Side-chain swaps in a minibinder against thiamine-phosphate pyrophosphorylase

The site on this Bacillaceae thiamine-phosphate pyrophosphorylase posed a problem of mixed chemistry. Its helices carried leucines, isoleucines and methionines that a binder could shield from water, interspersed with charged side chains that are costly to bury unpaired. All structures and binding outcomes here were computed, not measured.

Target sequence: MTNILDALLIVREIYVNMPKRHEEVQRLIKTCELEIDDLQHVMEFASLSASKGFEIYRQMKDVRHRRRQLKNELEILEVIKRLQTVGKPSEKVLNQTMGDVRKILNNQENRCYSMRVRKDLQELVK

Starting 94-residue binder: SKEEAEELLELFRHALMIALIIISAYRRQNQPPDWVRRLARLVKRFYERFKEKEGKEVPEEKREEADRLYERVEREFKALEKKEEKKEKEEKKS

The predicted pose of the binder on its target:
């Protein structure tokens, strides 16, 4: 009897809370994008002291980092949502999903930004 | 009932595979979300309770398959917990 309750709680995490997190991540990304837009308008229109300018830079860095983390999680959630089938996923589907997860994680770990125009800044990103 | 125990084992084996995929996917994330942590703890609790009761009624070969799969899940979850403990200690030292 108690083992059945634990099984139901596991099902709830996968079929209720995982989709809720997926929607939350999408909303949080949109919020980050709006914050970035606000900070960009401050940079364009405000007269800033050096110390306030550095504060805005730090806030921009923080929100862009947070957005990157959310985007990385969204990539994972898009792949693992396959596990929410009505029936039991086959072992083939499970193995393919594990492989796709490994590929995504490898790409995220090895990400490298190439400058589009400001090639003089490339050394700063390494 | 043996039939019920074997059906529960198959459901649990399915849940273990899903848990392995999810926990592995989040292992390298900076802060896994709460639902992933809850899933890992629930799977551990389910496994421990299953072994105490229904697991005794299933064939040994099927129990051993579940044990091996759970060991993989446990390794991934322990790695996740270890990373969080290391990060917490570093924050306290700063």
């Amino acid at each position: 009897m108690t083992n059945i309750l634990d099984a139901l709680l596991i099902v709830r995490e996968i079929y209720v809370n995982m989709p809720k997190r997926h929607e939350e991540v999408q909303r949080l990304i949109k919020t980050c994008e709006l914050e970035i837009d606000d900070l960009q308008h401050v940079m364009e229109f405000a007269s800033l002291s050096a110390s306030k300018g550095f504060e805005i830079y730090r806030q921009m860095k923080d929100v862009r980092h947070r957005r990157r983390q959310l985007k990385n999680e969204l990539e994972i959630l898009e792949v693992i949502k396959r596990l929410q089938t009505v029936g039991k996923p086959s072992e083939k589907v499970l193995n393919q999903t594990m492989g796709d997860v490994r590929k995504i994680l490898n790409n995220q770990e090895n990400r490298c930004y190439s400058m589009r125009v400001r090639k003089d800044l490339q050394e700063l990103v390494k | 009932s043996k039939e019920e125990a074997e059906e529960l084992l198959e459901l649990f084996r399915h849940a273990l595979m899903i848990a392995l995929i999810i926990i592995s996917a989040y292992r390298r994330q900076n802060q896994p979300p709460d639902w992933v942590r809850r899933l890992a703890r629930l799977v551990k609790r389910f496994y421990e309770r299953f072994k105490e009761k229904e697991g005794k009624e299933v064939p040994e070969e099927k129990r051993e398959e579940a044990d091996r799969l759970y060991e993989r899940v446990e390794r991934e979850f322990k790695a996740l917990e270890k990373k969080e403990e290391k990060k917490e200690k570093e924050e306290k030292k700063s």

Each mutant was built from, and compared with, the best design so far, called the reference. Residues belong to the binder unless assigned to the target.

The Y26H/N30H swaps were predicted to reduce binding sharply. H26, in helix 1, preserved the tyrosine's hydrogen bond to target E73, and loop residue H30 only grazed the surface. However, I21 lost target L83 and L94, and I22 also left that L83, suggesting loosened hydrophobic packing.

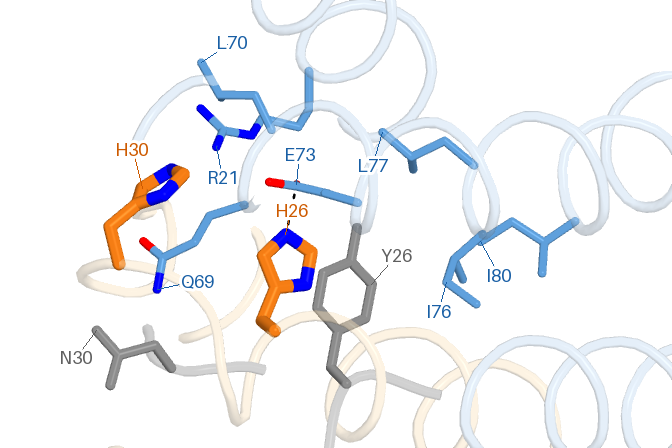
Y26H and N30H near target Q69 and E73, with old side chains gray, new ones orange and target residues blue. Throughout, dashed lines are the polar contacts of just the one model drawn; some don't hold up in repeat predictions, and the text doesn't count them.

Bearing E10D/A25P/E54M, the binder was predicted to bind less strongly. P25 retained the alanine's contacts with target I76 and V101 and added L105, but proline lacks the backbone NH that a helix needs. M54 also gave up a hydrogen bond to target N3, while D10 lost only a faint contact.

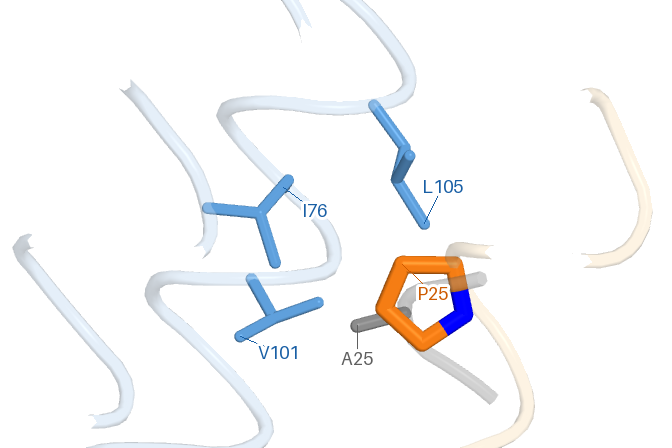
A25P beside target I76, V101 and L105.

For I21A/R49E, computed affinity declined. I21 had nestled among target L83, L94, T97 and M98, of which alanine reached only M98. In helix 2, E49 replaced a salt bridge to target D6 with a like-charge pairing. Either lost packing or repulsion could have been responsible.

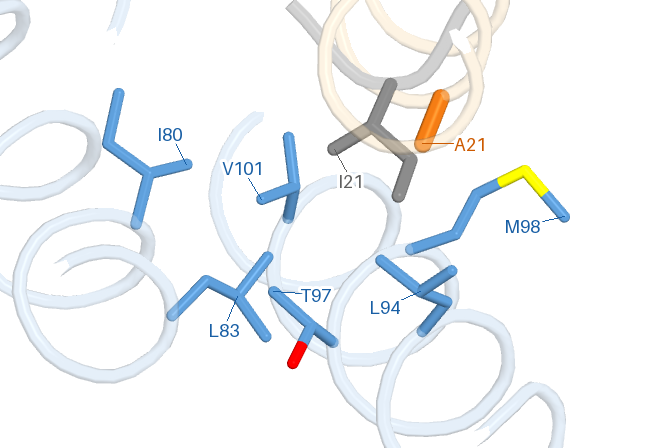
I21A facing target L83, L94, T97 and M98.

In I21K/V43A/F46Y, modelled recognition of the target was far poorer than in the reference. K21 hydrogen-bonded to target N95 but left L83 and T97, as might be expected of a charge in a nonpolar patch. A43 and Y46 both loosened their hold on target I10, and the binder shifted.

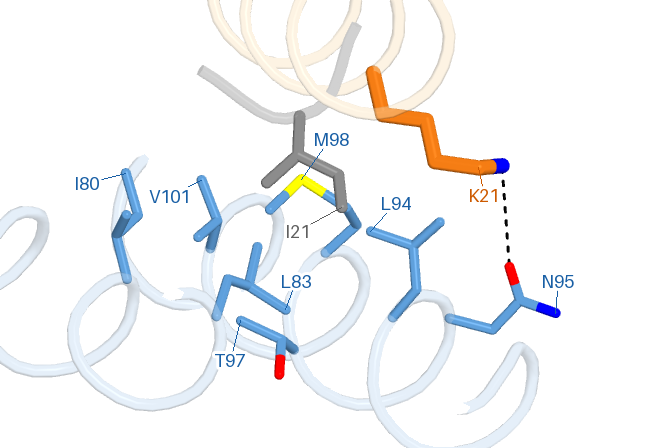
I21K among target L83, L94, N95 and M98.

The R49Q/F50L/K53I mutant was expected to bind much more weakly. Q49 traded the salt bridge to target D6 for a hydrogen bond to the backbone of target N3, which L50 and I53 merely brushed. The cost may have arisen farther away, where L20 lost target M98 and I22 lost target L83.

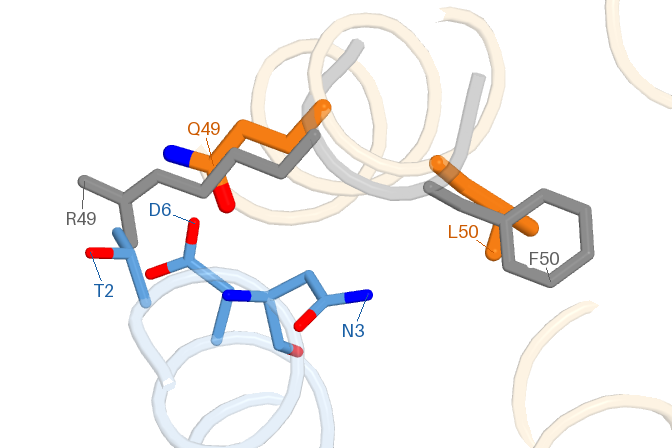
R49Q and F50L near target T2, N3 and D6.

The A25M/Y26I pair reduced predicted binding. The longer M25 exchanged target I76 for L105, while I26 offered no hydrogen bond to target E73 and lost steady contact altogether. The binder moved, breaking the salt bridge between R13 and target E91.

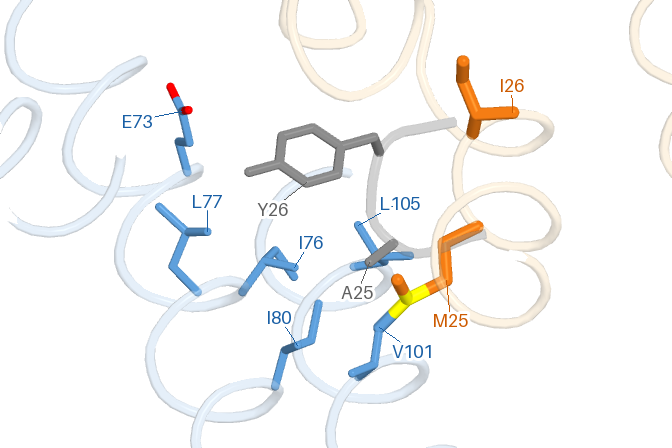
A25M and Y26I near target E73, I76, V101 and L105.

With L8Q/L42H, the binder was predicted to bind more strongly, and this mutant became the reference. Q8 remained marginal, and H42 lay against target L9 and I10 as leucine had. A polar ring may suit a position flanked by target D6 and E13. New contacts also appeared in the loop, from R28 to target L105 and Q29 to target E73, but neither swap clearly explained the gain.

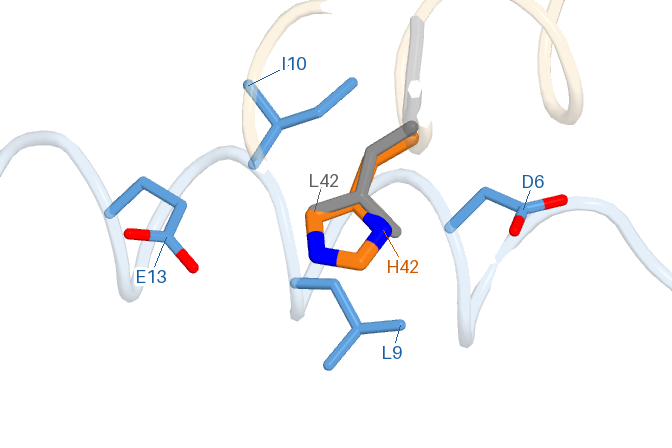
L42H beside target D6, L9, I10 and E13.

For Q31F/K53Q, computed affinity held about steady, and the reference stood. Loop position 31 made no lasting contact with either side chain, so the aromatic ring had little to bury. Position 53 only skimmed the target's N-terminus, before and after.

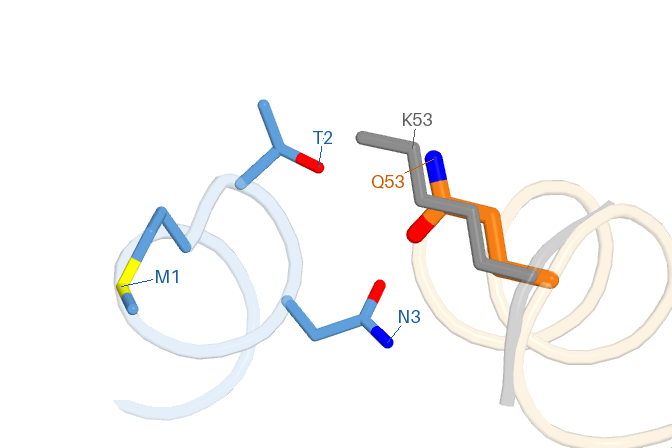
K53Q near target M1, T2 and N3.

In R28Q/R45Y/R49Q, predicted recognition roughly equalled that of the reference. Q28 stayed against target L105 but lost the salt bridge to target E109, Q49 lost the one to target D6, and position 45 remained peripheral. These ion pairs thus appeared dispensable, and Q49 was unlikely to have caused the earlier large drop alone.

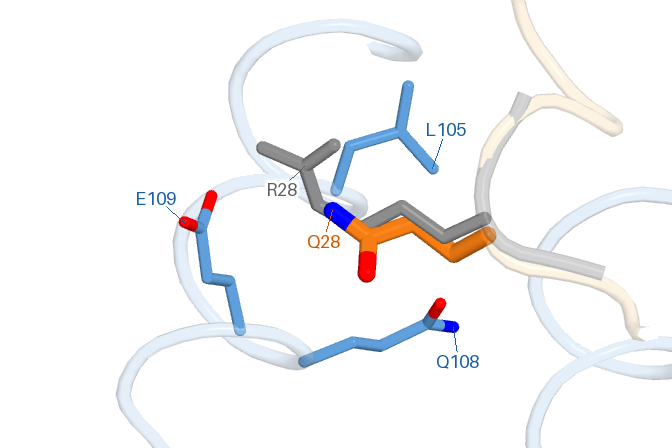
R28Q beside target L105, Q108 and E109.

The R13V/F50A mutant was expected to bind more weakly. Valine could not replace the R13 salt bridge to target E91, and the binder shifted, pulling H14 from target K88, P89 and L94. Position 50 hardly reached target N3 in either form, although removing its ring might have disturbed the binder's own fold.

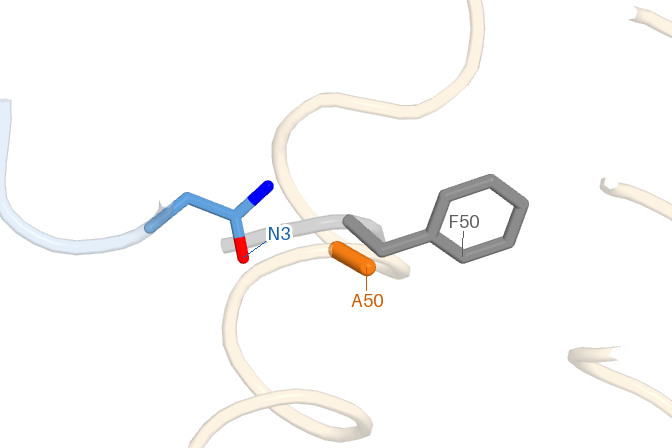
F50A near target N3.

The R13P/A15S/F46N swaps lowered modelled binding. Proline removed the bridge to target E91 and probably strained helix 1. S15 moved against target I10, V11 and I14, and N46 hydrogen-bonded to target N3 while giving up D6 and A7. Meanwhile, I21 and I22 both lost target L83.

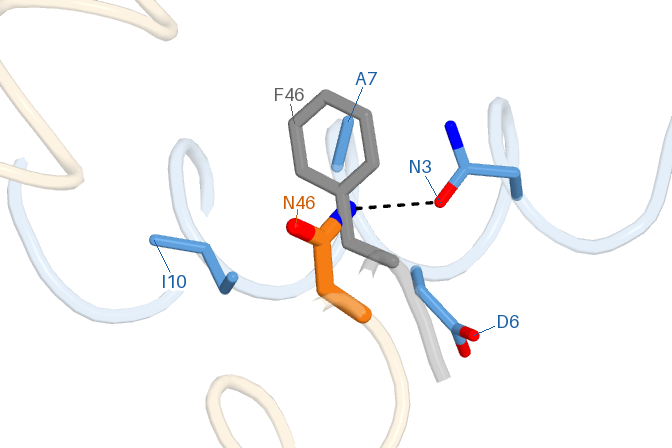
F46N beside target N3, D6, A7 and I10.

Carrying Y26F/R45K/E54G, the binder was predicted to bind far less strongly. F26 extended to target L77 and I80 but lacked the hydroxyl that had bonded to target E73, and Q29 withdrew. G54 lost the hydrogen bond to target N3, while K45 stayed marginal. Wider nonpolar contact apparently failed to offset these losses.

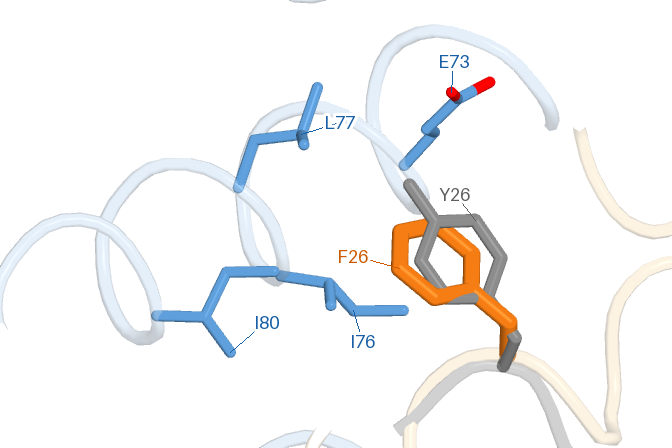
Y26F among target E73, I76, L77 and I80.

For Q29S/F46L/R49K, predicted affinity was essentially unchanged, and the swaps were not kept. S29 let go of target E73 and I76, and L46 kept target N3 and D6 but not A7. K49 preserved the salt bridge and added a hydrogen bond to the backbone of target T2, possibly compensating.

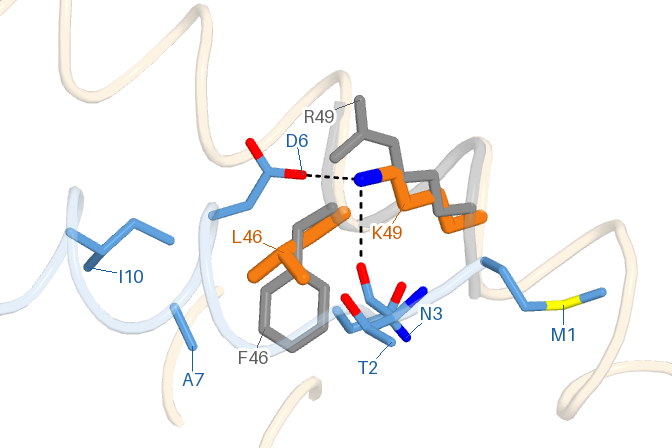
F46L and R49K near target T2, N3, D6 and A7.

In I22Y/R49A, computed recognition was much poorer. Y22 kept target I80 but exchanged L83 for M18, while I21 lost target L83 and L94, suggesting that the ring was too bulky for this seam. A49 dropped the bridge to target D6, a loss tolerated earlier.

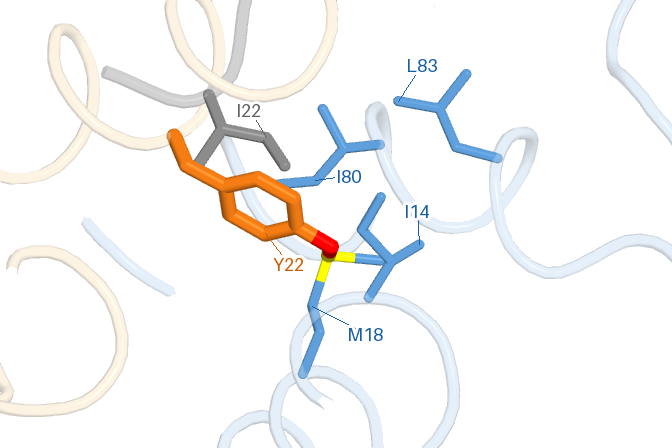
I22Y among target I14, M18, I80 and L83.

The I18M/S24T/R49S mutant was expected to bind more tightly and became the reference. I18 had only skirted target I14, L83 and P89, whereas the longer, flexible methionine settled against them. T24 firmed up contact with target M98, and S49 rested on target T2 without a salt bridge. Better nonpolar filling was a plausible cause, although no swap was tested alone.

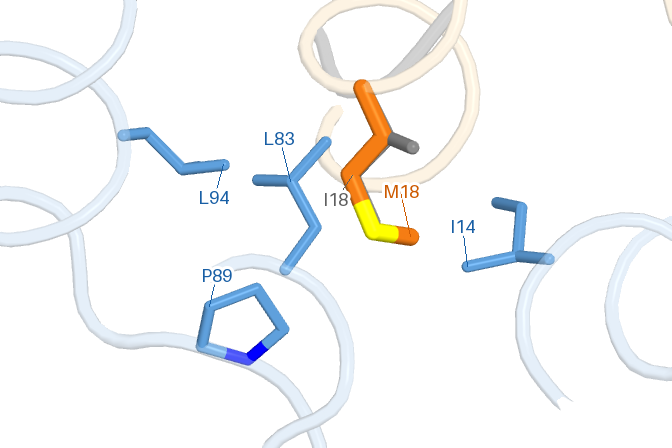
I18M beside target I14, L83, P89 and L94.

The W35M/H42W/S49Y swaps greatly reduced predicted binding. W35 had spanned target E13, M18, R21 and I80; methionine gained N17 but relinquished E13 and I80. W42 hydrogen-bonded to the backbone of target D6 but left L9 and E13, and Y49 moved to target N3. V43 and F46 lost target I10, suggesting that the redistributed bulk unseated helix 2.

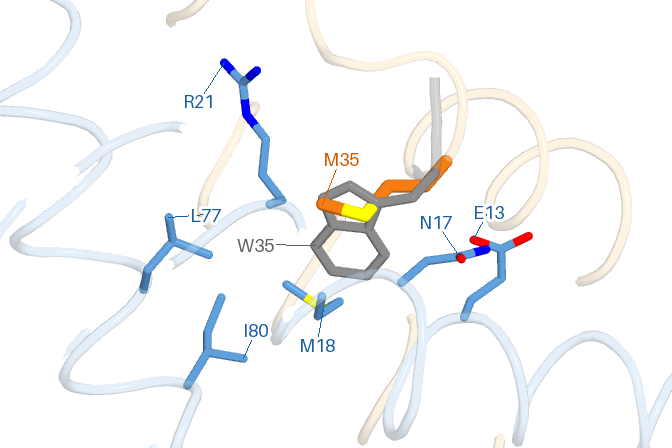
W35M near target E13, N17, M18, R21 and I80.

Bearing A15L/K53Q, the binder was predicted to bind about as strongly as the reference, which was retained. L15 reached target A7 and I10 where alanine had scarcely made contact, and Q53 lost a glancing contact with target T2. The contacts did not explain why the added packing brought no benefit.

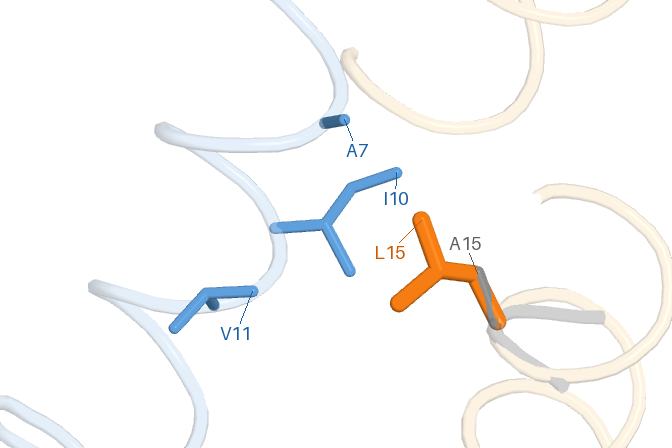
A15L beside target A7, I10 and V11.

The best design overall carried L8Q, I18M, S24T, L42H and R49S. It was predicted to bind far better than the starting binder, with a confidently modelled interface.

Final sequence: SKEEAEEQLELFRHALMMALIIITAYRRQNQPPDWVRRLARHVKRFYESFKEKEGKEVPEEKREEADRLYERVEREFKALEKKEEKKEKEEKKS

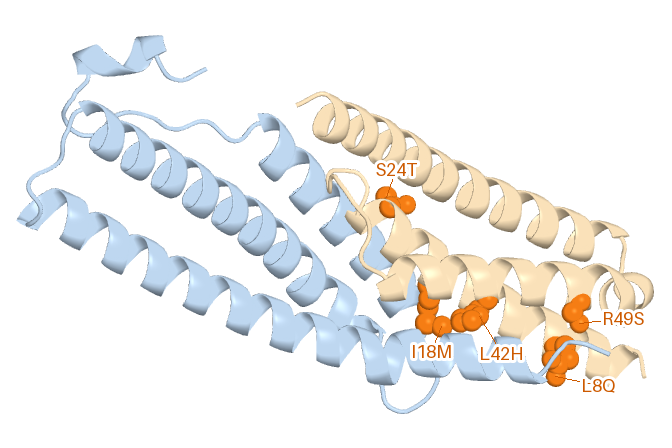
The final complex, with the target pale blue, the binder pale orange and side chains that differ from the start as orange spheres.

Because swaps came in groups, the preferences at single positions remained inferences. The predictions favored a nonpolar face on helix 1, with M18, I21 and I22 gathered around target L83, L20 and T24 against target M98, and a small A25 against target I76 and V101. They also favored polar partners at either end of that face: R13 for target E91, and Y26, supplying both a ring and a hydroxyl, for target E73. On helix 2, they favored a broad aromatic at 35, histidine at 42, and nonpolar side chains at 43 and 46 over target I10.

Positions 28, 29, 31, 45 and 53 appeared tolerant, and position 49 did not need a salt bridge. The predictions argued against helical prolines, a small or charged residue at 21, bulky rings at 22 or 42, an acid facing target D6, and changes that drew helix 1 away from target L83.